# Antibody variants against the head-tail adaptor

The target is the head-tail adaptor: MSTFTILKYDKTGKRNSLGQIIHDFQESSTFDGWIDFLGGEESNAQNAITADSTHIIITFETSLEISISDRVRFKDRDYEVTYVDNPMELDDHLEIFLKAVG

The starting antibody Fv, numbered sequentially along each chain: VH: EVQLVESGGGLVQPGRSLRLSCTASGFTFSNEIMSWVRQAPGKGLEWVAEIVPKKKFLHTEYAESVKGRFTISRDDSKSIVYLQMNSLRTEDTALYYCTRATARKRSGETRRYLFMDVWGKGTTVTVSS VL: DIQMTQSPSSVSASVGDRVTITCRASQSISYSLNWYQQKPGKAPKLLIYAADELESGVPSRFSGSGSGTDFTLTISSLQPEDFASYFCQQSYESPYTFGGGTKVEME

Here is the predicted structure of the unmutated complex.
Amino acid sequence: MSTFTILKYDKTGKRNSLGQIIHDFQESSTFDGWIDFLGGEESNAQNAITADSTHIIITFETSLEISISDRVRFKDRDYEVTYVDNPMELDDHLEIFLKAVG
Amino acid sequence: EVQLVESGGGLVQPGRSLRLSCTASGFTFSNEIMSWVRQAPGKGLEWVAEIVPKKKFLHTEYAESVKGRFTISRDDSKSIVYLQMNSLRTEDTALYYCTRATARKRSGETRRYLFMDVWGKGTTVTVSS
Amino acid sequence: DIQMTQSPSSVSASVGDRVTITCRASQSISYSLNWYQQKPGKAPKLLIYAADELESGVPSRFSGSGSGTDFTLTISSLQPEDFASYFCQQSYESPYTFGGGTKVEME
Repeated sequence: MSTFTILKYDKTGKRNSLGQIIHDFQESSTFDGWIDFLGGEESNAQNAITADSTHIIITFETSLEISISDRVRFKDRDYEVTYVDNPMELDDHLEIFLKAVG
Repeated sequence: EVQLVESGGGLVQPGRSLRLSCTASGFTFSNEIMSWVRQAPGKGLEWVAEIVPKKKFLHTEYAESVKGRFTISRDDSKSIVYLQMNSLRTEDTALYYCTRATARKRSGETRRYLFMDVWGKGTTVTVSS
Repeated sequence: DIQMTQSPSSVSASVGDRVTITCRASQSISYSLNWYQQKPGKAPKLLIYAADELESGVPSRFSGSGSGTDFTLTISSLQPEDFASYFCQQSYESPYTFGGGTKVEME
């Protein structure tokens, strides 16, 4: 089990040389879970949105506010959120599909 | 009644293989994290491996001392967790416990904290020439 | 890996004594610290999870405290059934490491 950081795109409180507010992905909150590398079969078995996912996180934090507009940081690497699966029946975990940035 | 019963322990020579089984009853097995913890004679506890359920595939993790030699697996239809132990060494000699791990919140928090709430009685593995 | 340093390794005590056991983590683990009791020839039994949350069916004389790196298990008035070994465990990140244990034995 590991700790992950959610990054949300928002105003930084900084301005560039033109006086414009700089926006960037910023640390918001943390959550615990398990990260794994996806074989191509898991990505293909989900749907088209998950087809290029490289990783999955499983977490018991089912009330977590995370969406495809967010990123996840883990061990100094950033991942784009590609899909979030919240199985309705059991309310026991989330599956968060990720693509490595770069 | 929640119960975990291990089996498959025994005396084996170094380099041989052994498969441990753990039969679970009294709870919904398919939703639970299962793990193995070992205790060498007169020693403390060492976490060995865990298997985390997913809808479509399984996540496994291992202690560095067993990685590449041990494989944890599960059969949800039979409520059994396995530990396949290959290339056994004398330092693998221990009592092996099957455990259920779960996570609960602290009051007023969204974070869940992992712990092992159910333990079997263990099965003994002795690796000796 | 996160190392857990548990002390003392043993304590001799009498029924009615207050017993305190400490556990120190090599890095911050927040509240991710569990306490287990193990009697001779028996499996470990969960006492406390998340540093201070008492497991159902565990007597109220057991309590936990701490966060970050320093944690304490307290038995407020030792009973005959409390003579056992006690282990802390961090569950902050795998591998989930245990303290070396504390044997509480009759004086």

Every structure and binding outcome described here is computed rather than measured.

## Heavy H59R

Q: The starting design is our reference, the best design so far. What happens when its heavy H59, in CDR-H2, becomes arginine?

A: Predicted binding is far weaker. The histidine rests against target W34 and D36, whereas the variant cannot be placed reliably on the target. Arginine might seem a natural partner for an aspartate, but its long side chain probably fits poorly where a compact ring sits.

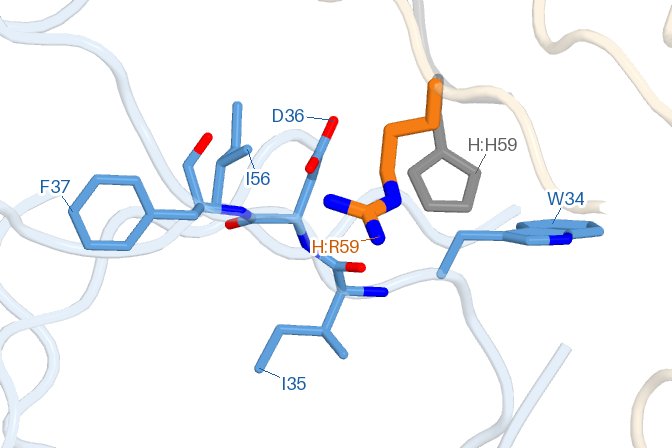
Heavy H59R, overlaid on the reference pose near target W34 and D36, with the old side chain gray, the new one orange and target residues blue. Dashes in these pictures mark polar contacts in a single prediction; the text goes by what most predictions agree on, which may be fewer bonds.

## Light Y92N

Q: How does the design respond to asparagine in place of light Y92, in CDR-L3?

A: The calculation favors it, and this variant becomes the reference. Tyrosine and asparagine both only graze target M1 and T3, so the contacts do not explain the gain. The aromatic ring appears unnecessary here.

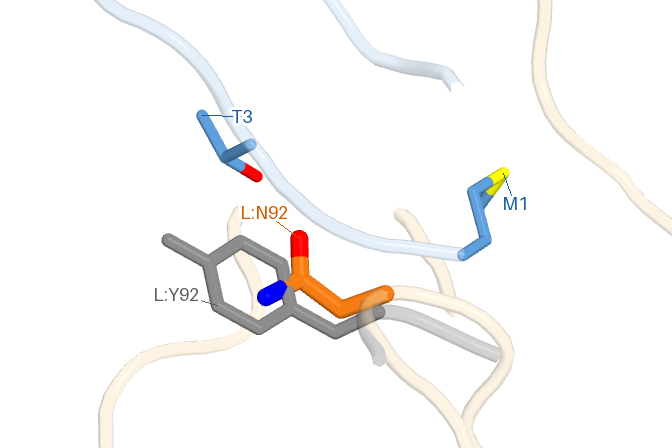
Light Y92N beside target M1 and T3.

## Heavy E50R

Q: What follows from reversing the charge of heavy E50, in CDR-H2, with arginine?

A: Predicted affinity decreases sharply. The glutamate forms a hydrogen bond with target W34, and with arginine no dependable complex emerges. A tryptophan's ring NH needs an acceptor, which glutamate offers and the bulkier arginine side chain does not. That mismatch is a likely cause.

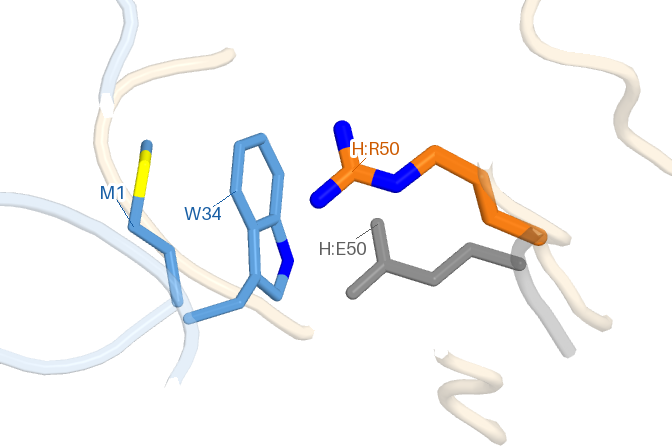
Heavy E50R with target M1 and W34.

## Light Y96W

Q: Light Y96, in CDR-L3, becomes tryptophan. What does exchanging these aromatics do?

A: It is expected to reduce affinity greatly. The tyrosine lies against target M1 and hydrogen-bonds to its backbone, while the variant has no well-defined binding mode. Tryptophan is larger and lacks the hydroxyl, so it may both lose the bond and crowd the target's N-terminus.

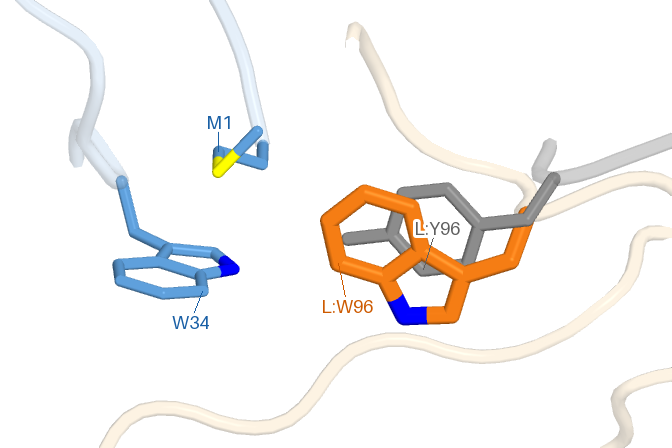
Light Y96W near target M1 and W34.

## Heavy K54L/R112H

Q: What is the combined effect of leucine at heavy 54, in CDR-H2, and histidine at heavy 112, in CDR-H3?

A: Predicted binding is about the same, and the reference stays. In the reference, heavy K54 touches target I58, hydrogen-bonds to H93 and forms a salt bridge with E95. Leucine keeps only the I58 contact. Heavy R112 leans on target F60 and bonds to its backbone, whereas histidine merely brushes D32, F60 and E61.

These polar bonds disappear at no evident net cost. They may be worth little in competition with water, or the two mutations may offset each other.

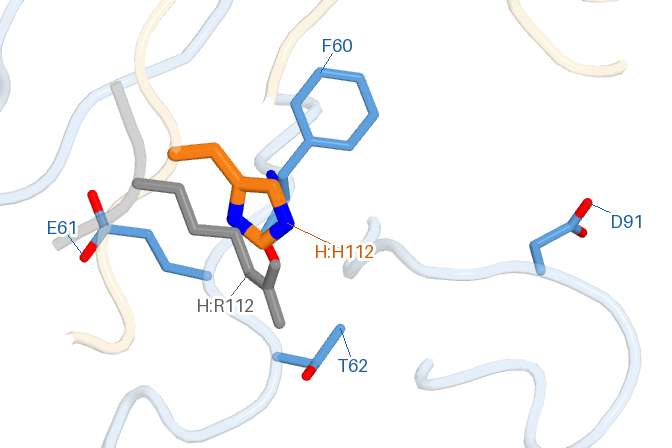
Heavy R112H near target F60, E61, T62 and D91.

## Light S94T

Q: Threonine adds a methyl group to light S94, in CDR-L3. How does this variant compare?

A: It scores far below the reference. The serine holds the backbone of target M1 through hydrogen bonds from both its own backbone and its side chain. With threonine, the antibody's placement becomes uncertain. Since the hydroxyl remains, the likely problem is that the branched side chain disturbs a close backbone pairing.

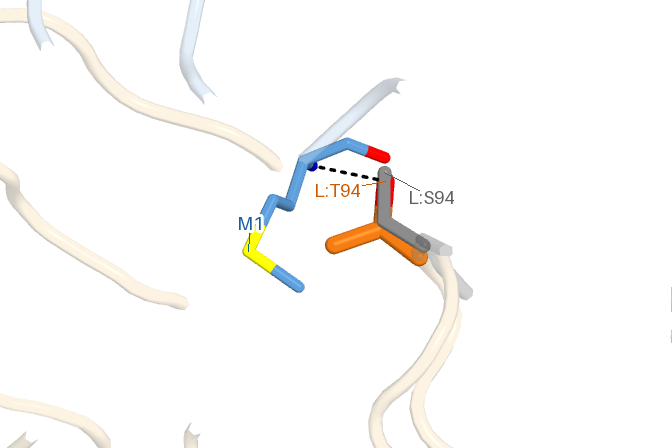
Light S94T next to target M1.

## Heavy R112E

Q: What happens when heavy R112, in CDR-H3, becomes glutamate?

A: The calculation strongly disfavors it. Arginine contacts target F60 and its backbone, but glutamate yields no trustworthy arrangement of the complex. Histidine is tolerated here alongside heavy K54L, so losing arginine is probably not the whole explanation. More plausibly, a negative charge is repelled by nearby target acids such as E61 and D91.

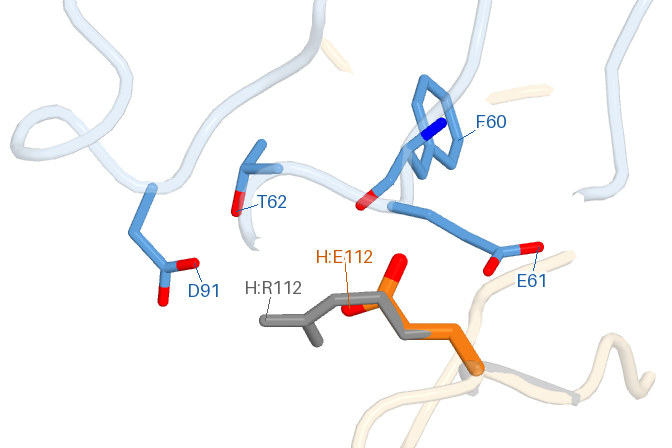
Heavy R112E, overlaid on the reference pose near target F60, E61 and D91.

## Heavy R111G

Q: Its CDR-H3 neighbor, heavy R111, becomes glycine. Where does that leave predicted binding?

A: Predicted binding is much weaker. The arginine makes a salt bridge with target D32, and the glycine variant settles into no clear position. Glycine cannot pair with the aspartate and may also make the loop more flexible, so either effect could contribute.

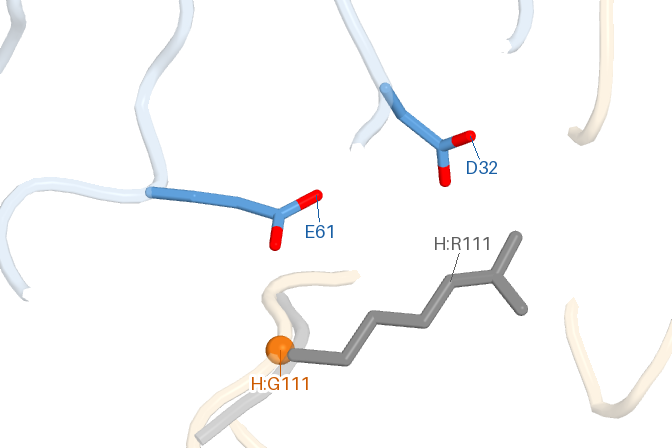
Heavy R111G with target D32 and E61.

## Heavy R111N/light S94W

Q: How does asparagine at heavy 111 fare together with tryptophan at light 94?

A: Predicted affinity decreases steeply. The original residues supply the salt bridge to target D32 and hydrogen bonds to target M1, and the variant's structure is too uncertain to assign new contacts. Asparagine lacks the charge, and tryptophan brings bulk to a site where even threonine is disfavored. Their separate shares of the loss are unknown.

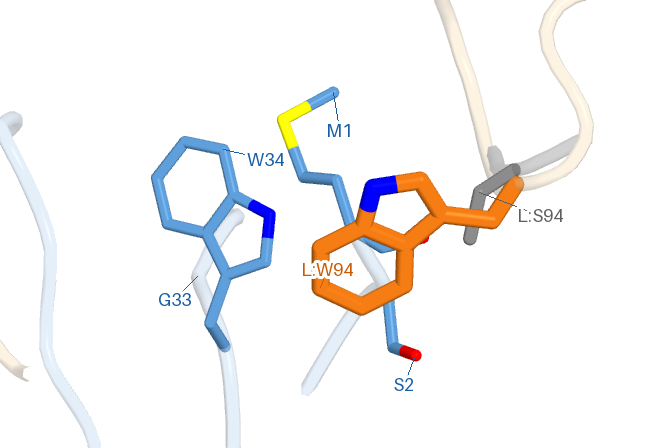
Light S94W, overlaid on the reference pose near target M1, S2, G33 and W34.

## Heavy K56R/light S32R

Q: What comes of placing arginines at heavy 56, in CDR-H2, and light 32, in CDR-L1?

A: The variant scores about level with the reference, and neither mutation is kept. Heavy K56 only skims target E42, whereas arginine meets Q46 and forms salt bridges with D85 and E95. Light 32 goes from having no steady partner to a salt bridge with target D32.

Elsewhere, heavy K54 pairs with target D36, heavy A103 meets target F60, and heavy R111 bonds to the backbone of target T30. The cost of stripping water from charged groups and fixing flexible side chains may cancel what these contacts offer.

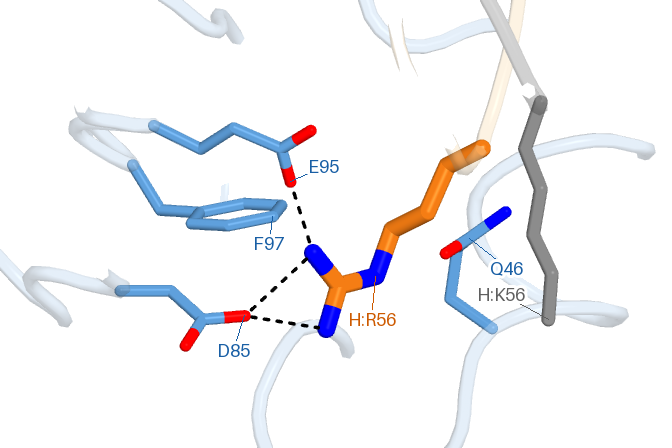
Heavy K56R among target Q46, D85, E95 and F97.

## Heavy V52I/R111S

Q: Heavy V52, in CDR-H2, becomes isoleucine while heavy R111 becomes serine. What is the net result?

A: The pair is expected to reduce affinity. Isoleucine retains valine's contact with target W34 and also reaches I58. Serine gives up the salt bridge to target D32 and has only a faint contact with E61. The lost bridge is the likelier cause, in line with the other heavy R111 replacements, although neither mutation is tested alone.

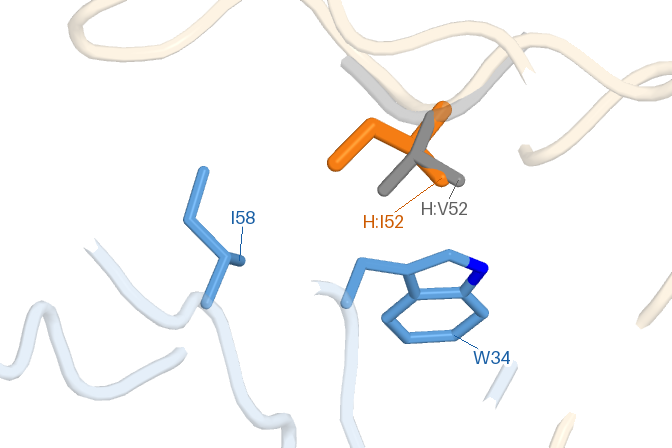
Heavy V52I beside target W34 and I58.

## Heavy I33T

Q: What does threonine do in place of heavy I33, in CDR-H1?

A: Predicted binding is weaker. Isoleucine nestles against target W34 and F60, while the threonine variant has no reliably modelled position. Both side chains are branched, but threonine is smaller and polar, so it probably covers these aromatic residues less well.

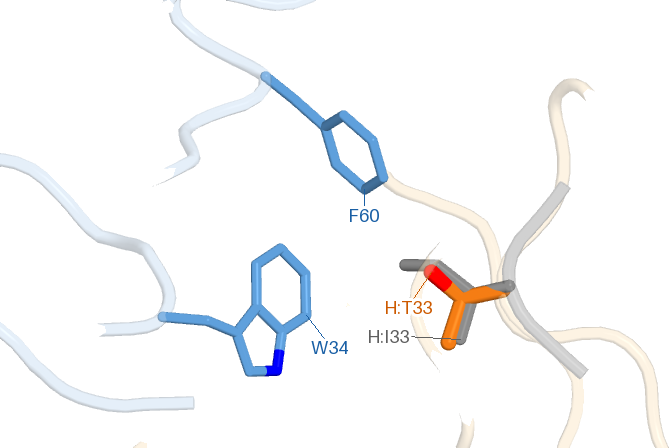
Heavy I33T with target W34 and F60.

## Heavy F57Y/light S94T

Q: How does the design fare with tyrosine at heavy 57, in CDR-H2, plus threonine at light 94?

A: This variant is heavily disfavored by the calculation. In the reference, heavy F57 sits against target I56 and light S94 bonds to target M1. The variant gives no convincing complex. Light S94T alone produces a similarly large loss, so the result says little about the tyrosine, except that it does not compensate.

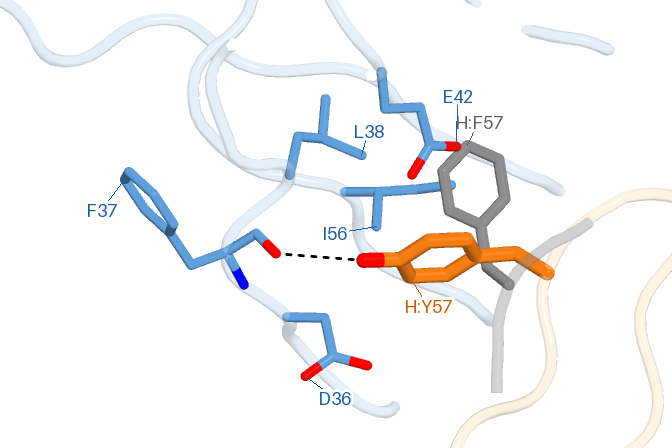
Heavy F57Y near target D36, L38, E42 and I56.

## Heavy V52L

Q: What happens when heavy V52, in CDR-H2, becomes leucine?

A: Predicted affinity increases, and heavy V52L joins light Y92N in the reference. Leucine lies against target W34 just as valine does, and the contact changes occur elsewhere. Heavy K56 now rests on target I58 and F60 and forms a salt bridge with D92, while heavy L114 loses its contact with target M1. The longer side chain may seat CDR-H2 differently, bringing a neighbor onto the target's hydrophobic surface.

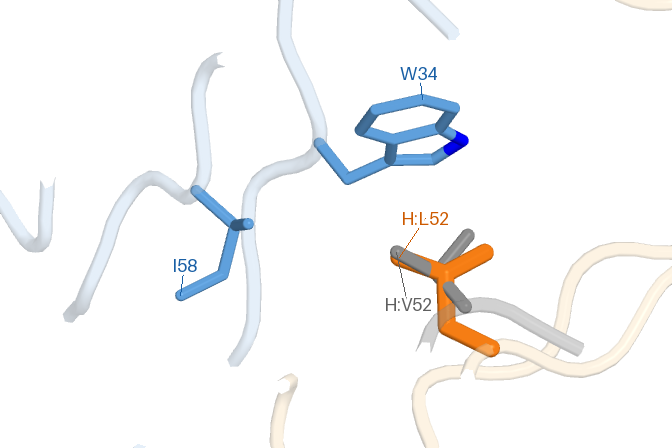
Heavy V52L beside target W34 and I58.

## Heavy K56L/R112F

Q: Two positive residues turn hydrophobic, with leucine at heavy 56 and phenylalanine at heavy 112. How does the variant compare?

A: It scores above the reference and replaces it. Leucine keeps the lysine's contacts with target I58, F60 and H93, without the salt bridge to D92. Heavy R112, which by now touches target F60 and bonds to the backbones of D91 and D92, gives way to a ring that contacts target M1, D32, W34, F60 and E61. Heavy R111 also gains a hydrogen bond to target T30.

Covering the nonpolar surface around target F60 seems to be worth more than the polar bonds surrendered, though the gain cannot be assigned to either mutation alone.

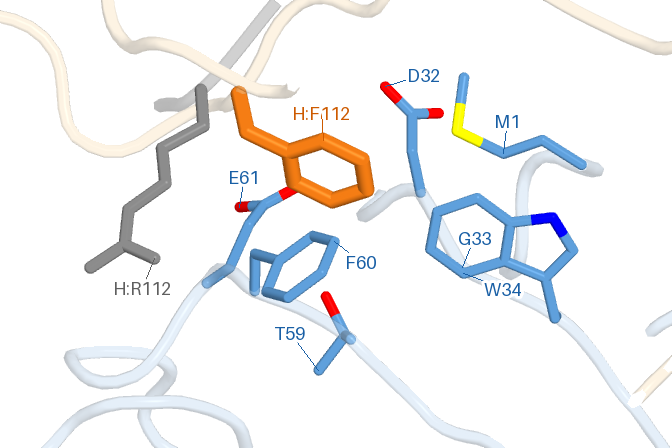
Heavy R112F among target M1, D32, W34, F60 and E61.

## Heavy F57H

Q: What is the effect of histidine in place of heavy F57, in CDR-H2?

A: Predicted affinity is essentially unchanged, so phenylalanine stays. It now contacts target I56, I58 and E95. Histidine loses I56, keeps the others and adds a hydrogen bond to E95. The polar bond may roughly repay the lost hydrophobic contact.

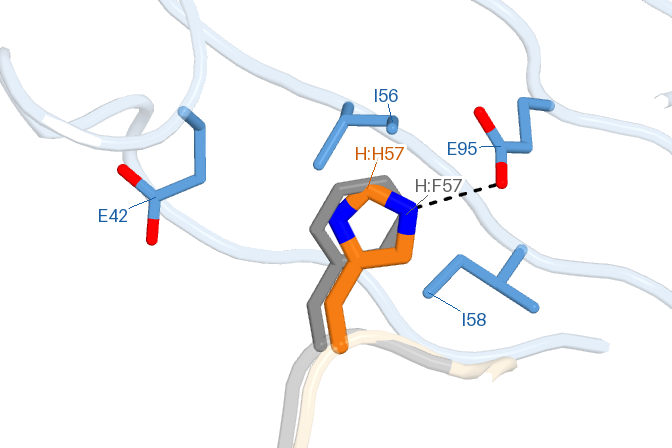
Heavy F57H with target E42, I56, I58 and E95.

## Heavy H59K/T110L

Q: What results from lysine at heavy 59, in CDR-H2, with leucine at heavy 110, in CDR-H3?

A: Predicted binding is weaker, and the reference stands. Lysine still lies against target W34 and D36 but lacks the histidine's hydrogen bond to D36. Heavy 110 hardly reaches target E61 and S63 with either side chain. Meanwhile, heavy E61 gains contact with target W34, and heavy F112 loses target M1, D32 and W34.

The heavy H59R result casts suspicion on the lysine, but the leucine could also shift the loop that carries heavy F112.

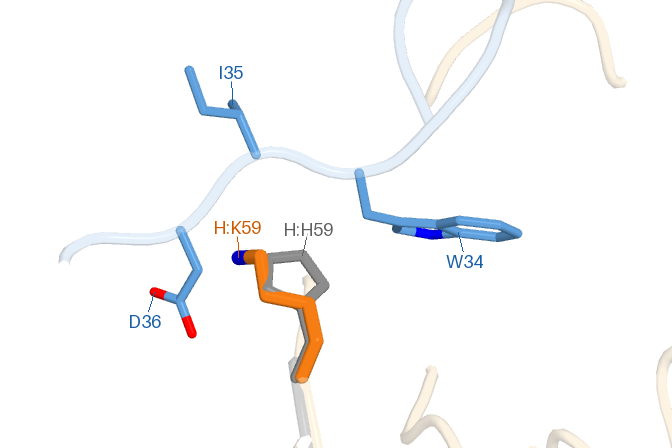
Heavy H59K near target W34, I35 and D36.

## What the target wants from a binder

The best design carries light Y92N and heavy V52L/K56L/R112F. Its predicted binding is far stronger than that of the starting design, and its interface is modelled with confidence.

Its sequence: VH: EVQLVESGGGLVQPGRSLRLSCTASGFTFSNEIMSWVRQAPGKGLEWVAEILPKKLFLHTEYAESVKGRFTISRDDSKSIVYLQMNSLRTEDTALYYCTRATARKRSGETRFYLFMDVWGKGTTVTVSS VL: DIQMTQSPSSVSASVGDRVTITCRASQSISYSLNWYQQKPGKAPKLLIYAADELESGVPSRFSGSGSGTDFTLTISSLQPEDFASYFCQQSNESPYTFGGGTKVEME

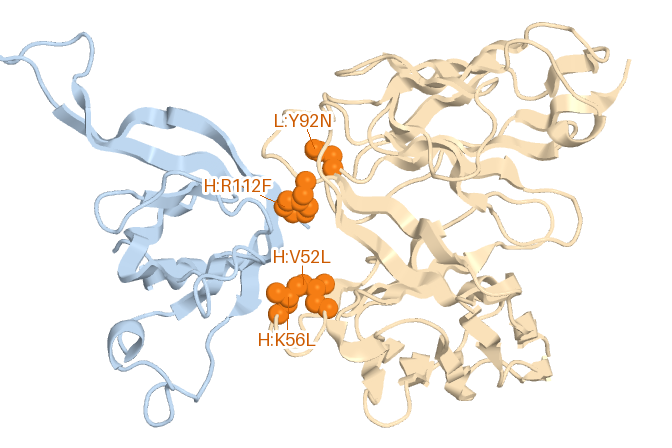
The whole final complex, with the target pale blue, the binder pale orange and side chains that differ from the start as orange spheres.

The predictions favor hydrophobic cover over target W34, I58 and F60, supplied by isoleucine at heavy 33, leucine at heavy 52, and the pairing of leucine at heavy 56 with phenylalanine at heavy 112. At heavy 57, phenylalanine and histidine serve about equally.

Around that patch, they favor specific polar partners: heavy E50 accepting a hydrogen bond from target W34, heavy H59 bonding to target D36, and heavy R111 pairing with target D32. The backbone of target M1 is best met by a small serine at light 94 and a tyrosine at light 96. Nearby, asparagine is preferred to tyrosine at light 92.

The calculations argue against extra bulk at light 94 or 96, arginine at heavy 50, long positive side chains at heavy 59, threonine at heavy 33, an acid at heavy 112 and removal of heavy R111. Added salt bridges do not necessarily improve predicted affinity, which seems to depend more on keeping these polar partners while fitting the hydrophobic patch closely.